# Mutating a nanobody against Cas2

The target is the bacterial CRISPR-associated endoribonuclease Cas2: MWMTVMFDLPVVEKAEQKAATAFRNTLLDMGFEMAQFSVYMRFCSSQGEVDTYSKRVEAALPEGGKVNILTFTDRQYERIQTFHGRNRQTPQKAPDQYDLF

The starting nanobody, numbered sequentially along its chain: QVQLVESGGGLVQAGGSLRLSCAASGFTVSKYLMGWYRQAPGKQRELVAAINFRGSTNYGDSVKGRFTISRGNAKNTVYLQMNSLSVEDTAVYYCARSDALFVDEFTESTVNYWGQGTQVTVSS

Predicted starting complex, target first:
Amino acid sequence: MWMTVMFDLPVVEKAEQKAATAFRNTLLDMGFEMAQFSVYMRFCSSQGEVDTYSKRVEAALPEGGKVNILTFTDRQYERIQTFHGRNRQTPQKAPDQYDLF
Amino acid sequence: QVQLVESGGGLVQAGGSLRLSCAASGFTVSKYLMGWYRQAPGKQRELVAAINFRGSTNYGDSVKGRFTISRGNAKNTVYLQMNSLSVEDTAVYYCARSDALFVDEFTESTVNYWGQGTQVTVSS
């Protein structure tokens, strides 16, 4: 299973920018990786892990803005279509739980 | 394992140009706030340039208009083009990565990873 966190946070004031950076850093510390701007993804081994990290993300929410939490099956993840400009990229596979980066 | 490896440093005459490269491994440079710091002997480290994942840039006041930061995403590399070099540009140049979002947050306190540095020496 895959979790996706999408956020649209206020960033006009310095305090808001700092809060947005802190939220991103919190997602990274939880094992989320940036898929694209303001879109972060994490592999979860079970629904229980999804529920745990959903609660952790909720507890870390900054003031203001909008945050969505989406959940995908591994099959849905592998069917994600990715384009760089007009060029289609090779579909990604769900990683093993041991993947080294 | 995150690694940053600088190259392209060396000796250059004043008025000359040099291009530094920072080859990254263990992460994708286009997804992070990346940049360059430099340190001359007896001085504090100073900001040279930063570029974020949206392509926004920031430059230190002493290098604006002379230096250009860019990235080659196919090579997972960050570049620093240095033009109109002067003796004051002599320093060790460090590639760096930060987990912050905004180019004005590229500070020594927000940098998570530093390269080993490459020496640039400008002769008169």
């Amino acid at each position: 299973m895959w979790m996706t966190v999408m956020f649209d946070l206020p960033v006009v004031e310095k305090a808001e920018q700092k809060a947005a950076t802190a939220f991103r850093n919190t997602l990274l510390d939880m094992g989320f990786e940036m898929a694209q701007f303001s879109v972060y993804m994490r592999f979860c081994s079970s629904q229980g892990e999804v529920d745990t990290y959903s609660k952790r993300v909720e507890a870390a929410l900054p003031e203001g803005g909008k945050v969505n939490i989406l959940t995908f099956t591994d099959r849905q993840y592998e069917r994600i279509q990715t384009f760089h400009g007009r060029n289609r990229q090779t579909p990604q596979k769900a990683p093993d739980q041991y993947d080294l980066f | 394992q995150v690694q940053l490896v600088e190259s392209g440093g060396g000796l250059v005459q004043a008025g000359g140009s040099l291009r530094l490269s920072c080859a990254a491994s263990g992460f994708t440079v286009s997804k992070y706030l990346m940049g360059w710091y430099r340190q001359a002997p007896g001085k504090q480290r100073e900001l040279v340039a930063a570029i974020n994942f949206r392509g926004s840039t920031n430059y230190g006041d002493s290098v604006k208009g002379r230096f250009t930061i860019s990235r080659g995403n196919a090579k997972n590399t960050v570049y620093l083009q240095m033009n109109s070099l002067s003796v004051e540009d002599t320093a060790v140049y460090y590639c760096a990565r930060s987990d912050a979002l905004f180019v004005d947050e590229f500070t020594e306190s927000t940098v998570n990873y530093w390269g080993q540095g490459t020496q640039v020496t400008v002769s008169s």

All structures and binding effects here are model predictions, and experiments might show otherwise.

## D99->Q/A100->L/L101->H

What happens when three consecutive CDR3 residues of the binder change together?

D99->Q/A100->L/L101->H is predicted to destabilize the complex severely. In the starting design, our baseline, D99 touches target L28 and hydrogen-bonds through its backbone to target R24. A100 grazes the same helix, while L101 nestles against target A20, T21 and R24. The model cannot place the mutant reliably. Polar histidine may suit leucine's site poorly, but any of the mutations could be responsible.

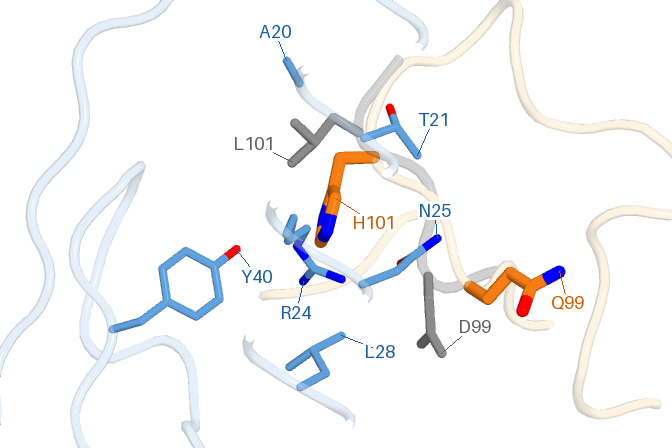
L101->H and D99->Q are laid onto the baseline pose near target T21, R24 and L28, with old side chains gray, new ones orange and target residues blue. Throughout, dashed lines are the polar contacts of just the one model drawn; the text counts only contacts that most of the models share.

## K31->M/D99->Q/F102->T

How does the binder fare with methionine in CDR1, plus glutamine and threonine in CDR3?

Computed binding goes down sharply with K31->M/D99->Q/F102->T, and the mutant's position becomes uncertain. In the baseline, binder K31 hydrogen-bonds to the backbone of target M34, and F102 rests against target V11 and Q17. Methionine cannot donate that bond, and threonine offers much less surface than phenylalanine, so several losses may add up.

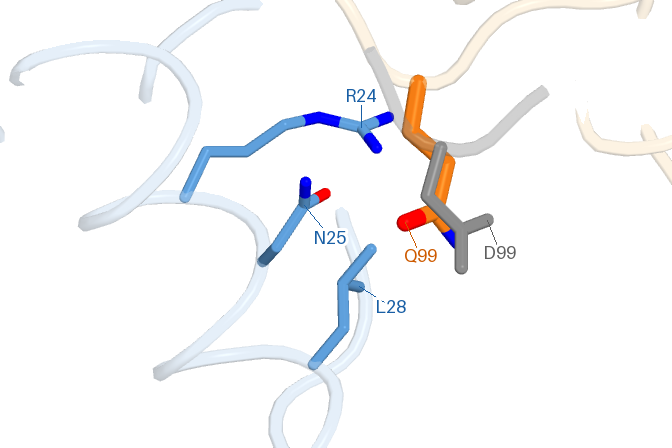
D99->Q is shown beside target R24, N25 and L28.

## F102->W

What does a larger aromatic ring do at this CDR3 position?

F102->W makes the nanobody far less likely to bind, by the model. No dependable arrangement replaces phenylalanine's fit against target V11 and Q17. The loop, in this sequence at least, may be unable to accommodate the extra bulk.

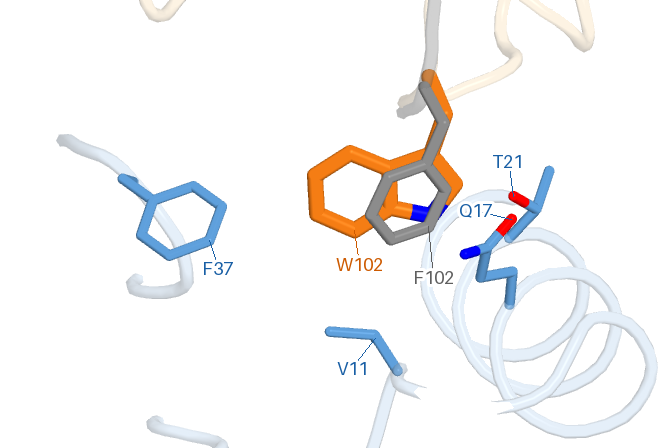
F102->W appears with target V11, Q17, T21 and F37.

## K31->D/F53->Y/L101->A

What follows from one mutation in each CDR?

The modelled interface deteriorates badly under K31->D/F53->Y/L101->A, leaving no trustworthy structure. Aspartate reverses the charge of binder K31 beside target M34. Tyrosine adds a hydroxyl where binder F53 meets the nonpolar target residues M34 and F37, and alanine removes most of the leucine that lies against the target helix. Each is a plausible cost, but their shares cannot be separated.

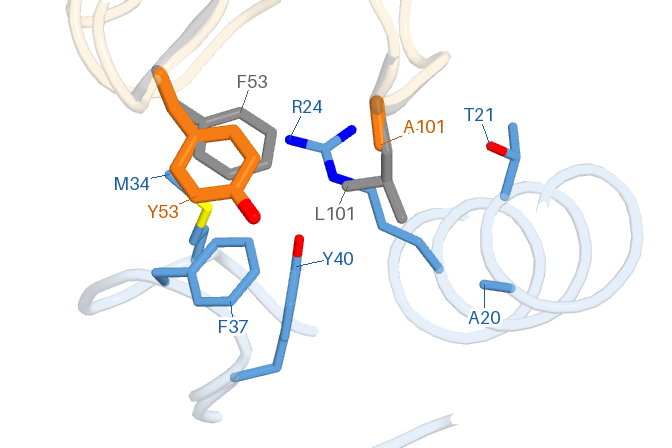
L101->A and F53->Y are overlaid on the baseline pose near target A20, T21, R24, M34 and F37.

## R54->Y/D104->L

Suppose charged residues in CDR2 and CDR3 become more hydrophobic: which way does the prediction move?

R54->Y/D104->L is expected to reduce affinity greatly. Binder R54 leans on target F37, while D104 forms a salt bridge with target K14. Leucine cannot keep that bridge, which may explain the loss, although the mutant's placement is too uncertain to show what tyrosine does.

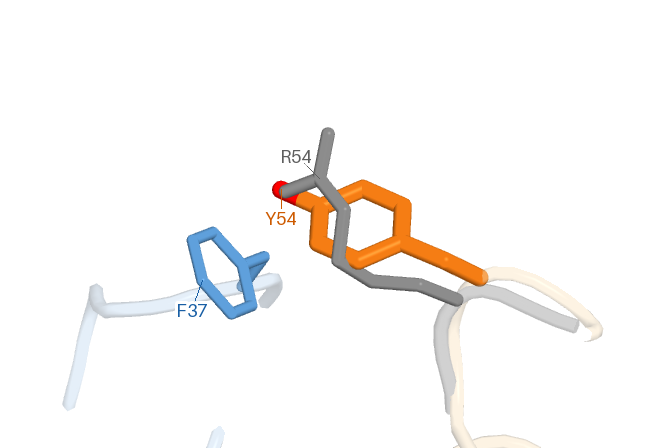
R54->Y is laid onto the baseline pose beside target F37.

## K31->V

How does a short, branched side chain compare with lysine in CDR1?

K31->V alone sends computed binding steeply down, and the model finds no convincing bound arrangement. Valine lacks both the reach and the amino group that let lysine lie along target M34 and bond to its backbone. This isolates the lysine as important without revealing which property matters.

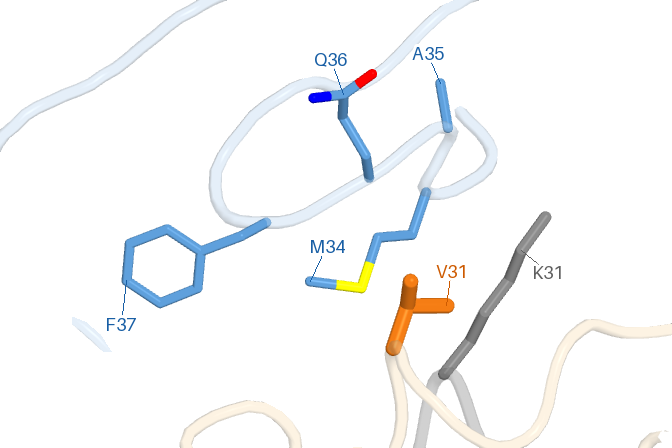
K31->V is shown with target M34, A35, Q36 and F37.

## D99->N

What if this CDR3 aspartate loses its charge but keeps its size?

D99->N is predicted to stabilize the complex, and the mutant becomes the baseline. Asparagine retains both the backbone hydrogen bond to target R24 and the contact with target L28, so the contacts do not explain the gain. A neutral amide may simply be easier to tuck against leucine than a carboxylate.

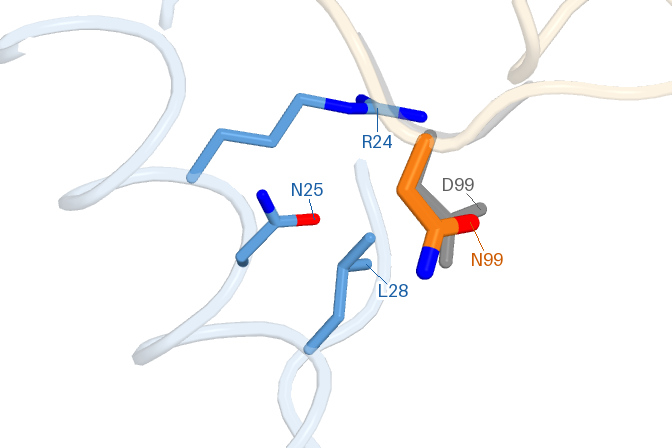
D99->N appears next to target R24, N25 and L28.

## L101->W/E105->D

What comes of enlarging one CDR3 side chain and shortening another?

With L101->W/E105->D, the nanobody is much less likely to bind, by the model, and cannot be positioned with confidence. Tryptophan may be too large for leucine's niche among target A20, T21 and R24. Aspartate may also fall short of target T21, which binder E105 touches and hydrogen-bonds to.

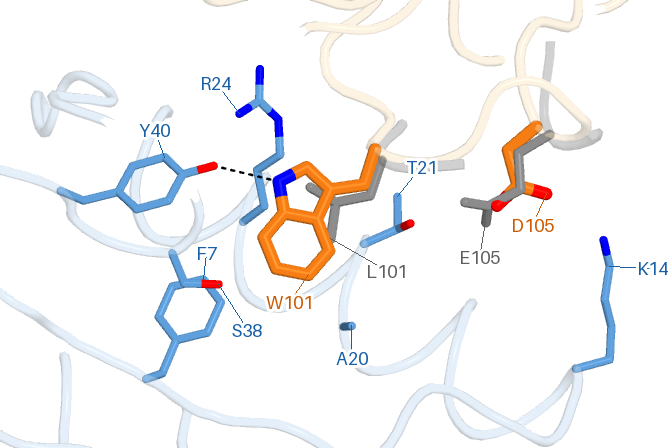
L101->W and E105->D are shown with target K14, A20, T21, R24 and Y40.

## A100->P

How does CDR3 respond to a more rigid backbone?

A100->P is predicted to destabilize the complex strongly, with no reliable binding geometry. Alanine only brushes target T21 and R24, so lost side-chain contact seems an unlikely cause. Proline restricts backbone angles and removes an amide hydrogen, which could disturb the neighboring binder residues N99 and L101.

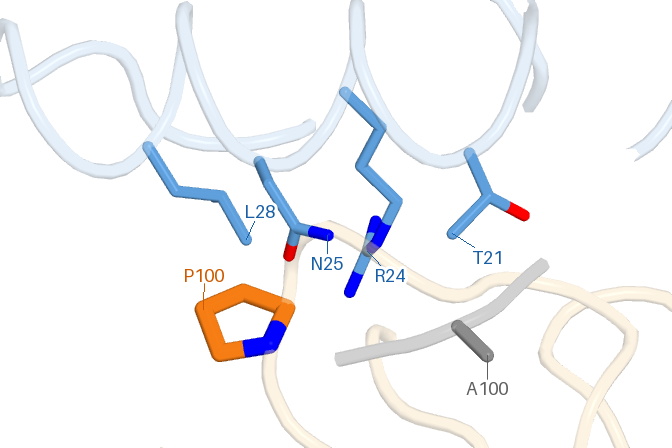
A100->P is overlaid on the baseline pose near target T21, R24, N25 and L28.

## R54->H

Does it matter whether this CDR2 residue is arginine or histidine?

Computed binding is essentially unchanged by R54->H, so the baseline keeps arginine. Both side chains rest against target F37. Since histidine is mostly neutral, this contact may depend more on covering the ring than on positive charge.

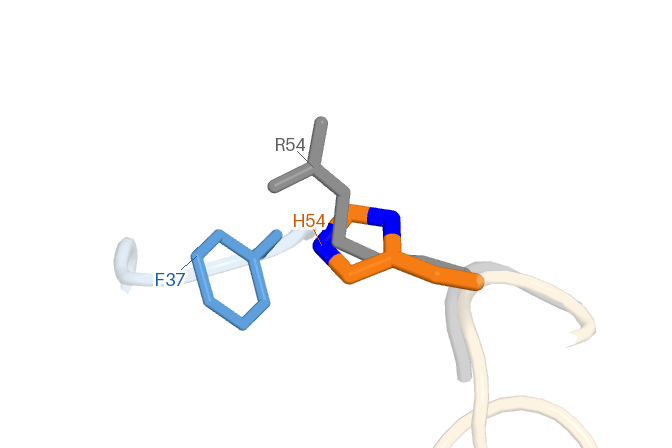
R54->H is shown beside target F37.

## L101->S/F102->L

What happens when two adjacent hydrophobic residues in CDR3 shrink?

A large reduction in affinity is expected from L101->S/F102->L. The original pair covers target V11, Q17, A20, T21 and R24, whereas the mutant has no well-defined placement. Small, polar serine and nonaromatic leucine probably cover this surface less well, though neither is tested alone.

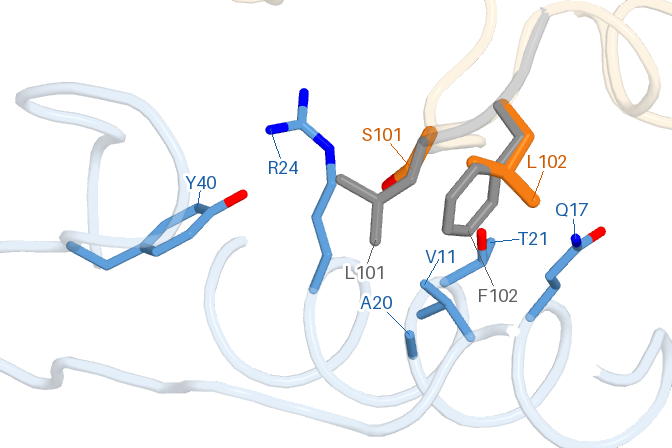
L101->S and F102->L are laid onto the baseline pose near target V11, Q17, A20, T21 and R24.

## F53->M/R54->K

How do two flexible, unbranched side chains perform in CDR2?

The modelled interface improves greatly with F53->M/R54->K, which joins D99->N in the baseline. M53 keeps phenylalanine's contacts with target M34 and F37 and also reaches target R24. K54 still lies against target F37, and binder L101 now touches that ring too. Flexible methionine may let the loops settle more closely, but lysine could share the credit.

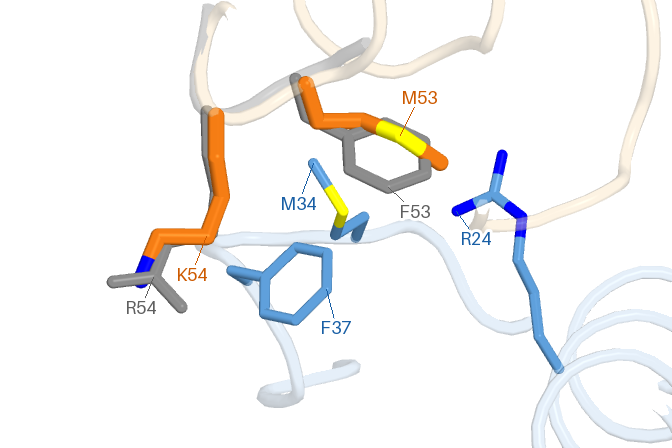
F53->M and R54->K appear with target R24, M34 and F37.

## M53->W/D104->E

What is the effect of a bulky ring in CDR2 together with a longer acid in CDR3?

M53->W/D104->E drives computed binding far below the baseline. W53 still meets target M34 and F37 but loses R24, and binder K54 and L101 both lose touch with target F37. E104 keeps the negative charge but not the salt bridge to target K14. Tryptophan may wedge the surfaces apart, and the bridge may need aspartate's particular geometry.

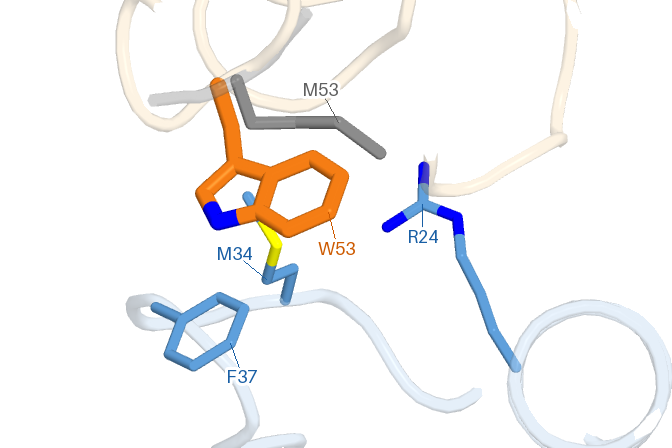
M53->W is shown among target R24, M34 and F37.

## K31->D/Y32->L/F102->S

What if a charge reversal in CDR1 accompanies the replacement of aromatic rings in CDR1 and CDR3?

By the model, K31->D/Y32->L/F102->S is far less likely to bind, and its orientation is unresolved. Aspartate cannot donate lysine's hydrogen bond to target M34, and serine has little surface to offer target V11 and Q17. Binder Y32 only skims target R24 and L28, so its replacement may matter less, though this mutant cannot establish that.

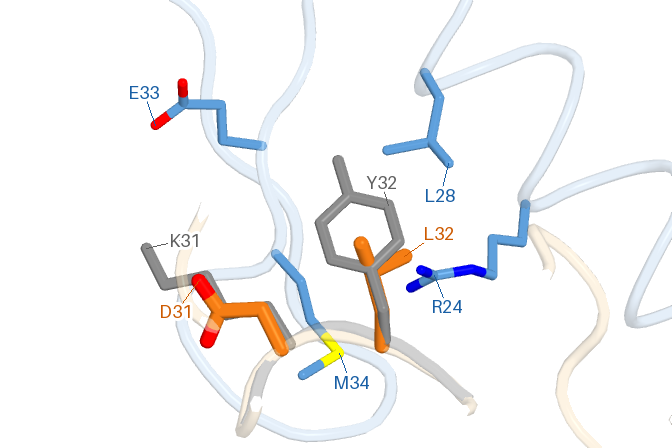
K31->D and Y32->L are overlaid on the baseline pose near target R24, L28, E33 and M34.

## N58->A/A100->D/F102->W

How does tryptophan at binder position 102 fare alongside alanine in CDR2 and aspartate in CDR3?

N58->A/A100->D/F102->W is expected to enhance affinity and becomes the baseline. Where alanine made only glancing contact, D100 sits against target T21 and hydrogen-bonds to N25. W102 keeps the contacts with target V11 and Q17, reaches F37, and adds hydrogen bonds to T21 and the backbone of Q17. Binder position 58 has no lasting target contact before or after.

On its own, F102->W sharply lowers computed binding in the starting design, so context appears to matter. Its companion mutations, or those already carried forward, may position the loop to accept the larger ring. No single mutation can be credited with the gain.

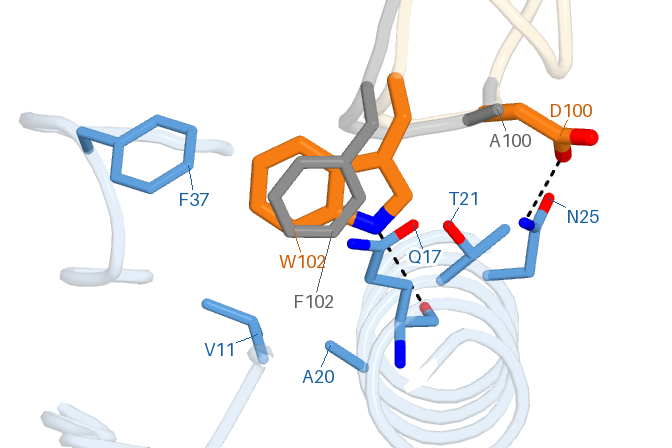
F102->W and A100->D are shown with target V11, Q17, T21, N25 and F37.

## K31->L

Can leucine stand in for the CDR1 lysine?

The modelled interface deteriorates sharply with K31->L, so the baseline keeps lysine. Leucine preserves the backbone hydrogen bond to target R24 and still touches target M34, but the side-chain hydrogen bond to the M34 backbone disappears. Together with K31->V, this suggests that nonpolar contact cannot replace lysine's charged, hydrogen-bonding tip.

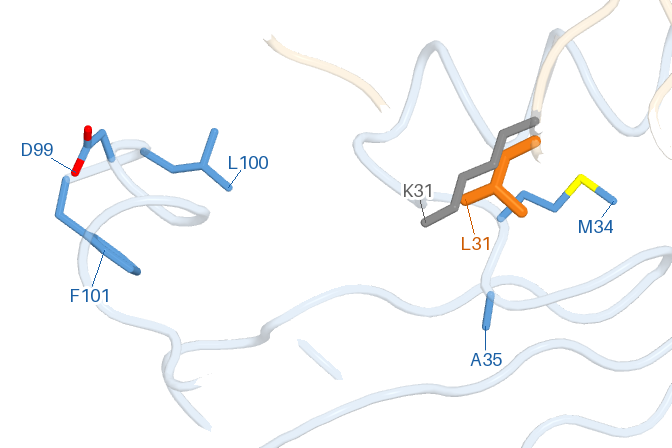
K31->L appears with the target's M34, A35, D99, L100 and F101.

## D99->N/F53->M/R54->K/N58->A/A100->D/F102->W

The best design overall carries these mutations and is far more likely to bind than the starting nanobody, by the model, with a confidently predicted interface.

Its sequence is: QVQLVESGGGLVQAGGSLRLSCAASGFTVSKYLMGWYRQAPGKQRELVAAINMKGSTAYGDSVKGRFTISRGNAKNTVYLQMNSLSVEDTAVYYCARSNDLWVDEFTESTVNYWGQGTQVTVSS

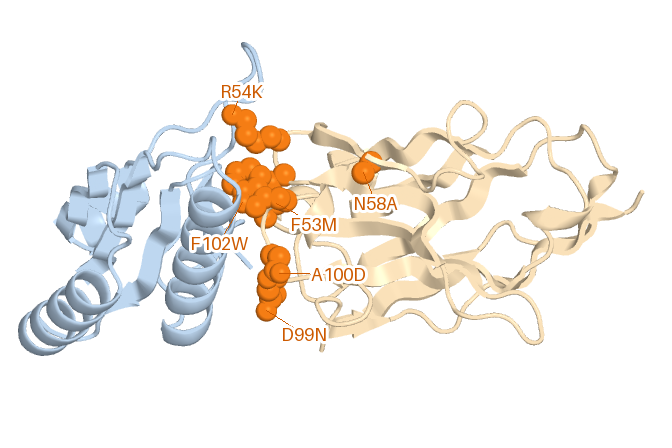
The whole final complex shows the target in pale blue and the binder in pale orange, with side chains that differ from the start as orange spheres.

What, then, does Cas2 want from a binder? In CDR1, the predictions favor lysine at 31, able to hydrogen-bond to the backbone of target M34. In CDR2, they favor flexible methionine at 53 against target R24, M34 and F37, paired with lysine at 54, a position that seems to allow several ways of covering F37.

In CDR3, they favor neutral asparagine at 99 beside target L28 and a medium-sized hydrophobic leucine at 101 against the helix and target F37. Position 102 appears to need an aromatic ring, with tryptophan favored only in the combination that includes aspartate at 100, bonded to target N25. The best design also retains aspartate at 104 for the salt bridge to target K14 and glutamate at 105 for the hydrogen bond to target T21.

The predictions argue most directly against valine or leucine at binder position 31 and proline at 100. Less certainly, since these mutations come in combinations, they disfavor resizing L101, shrinking residue 102, placing tryptophan at 53 or replacing D104.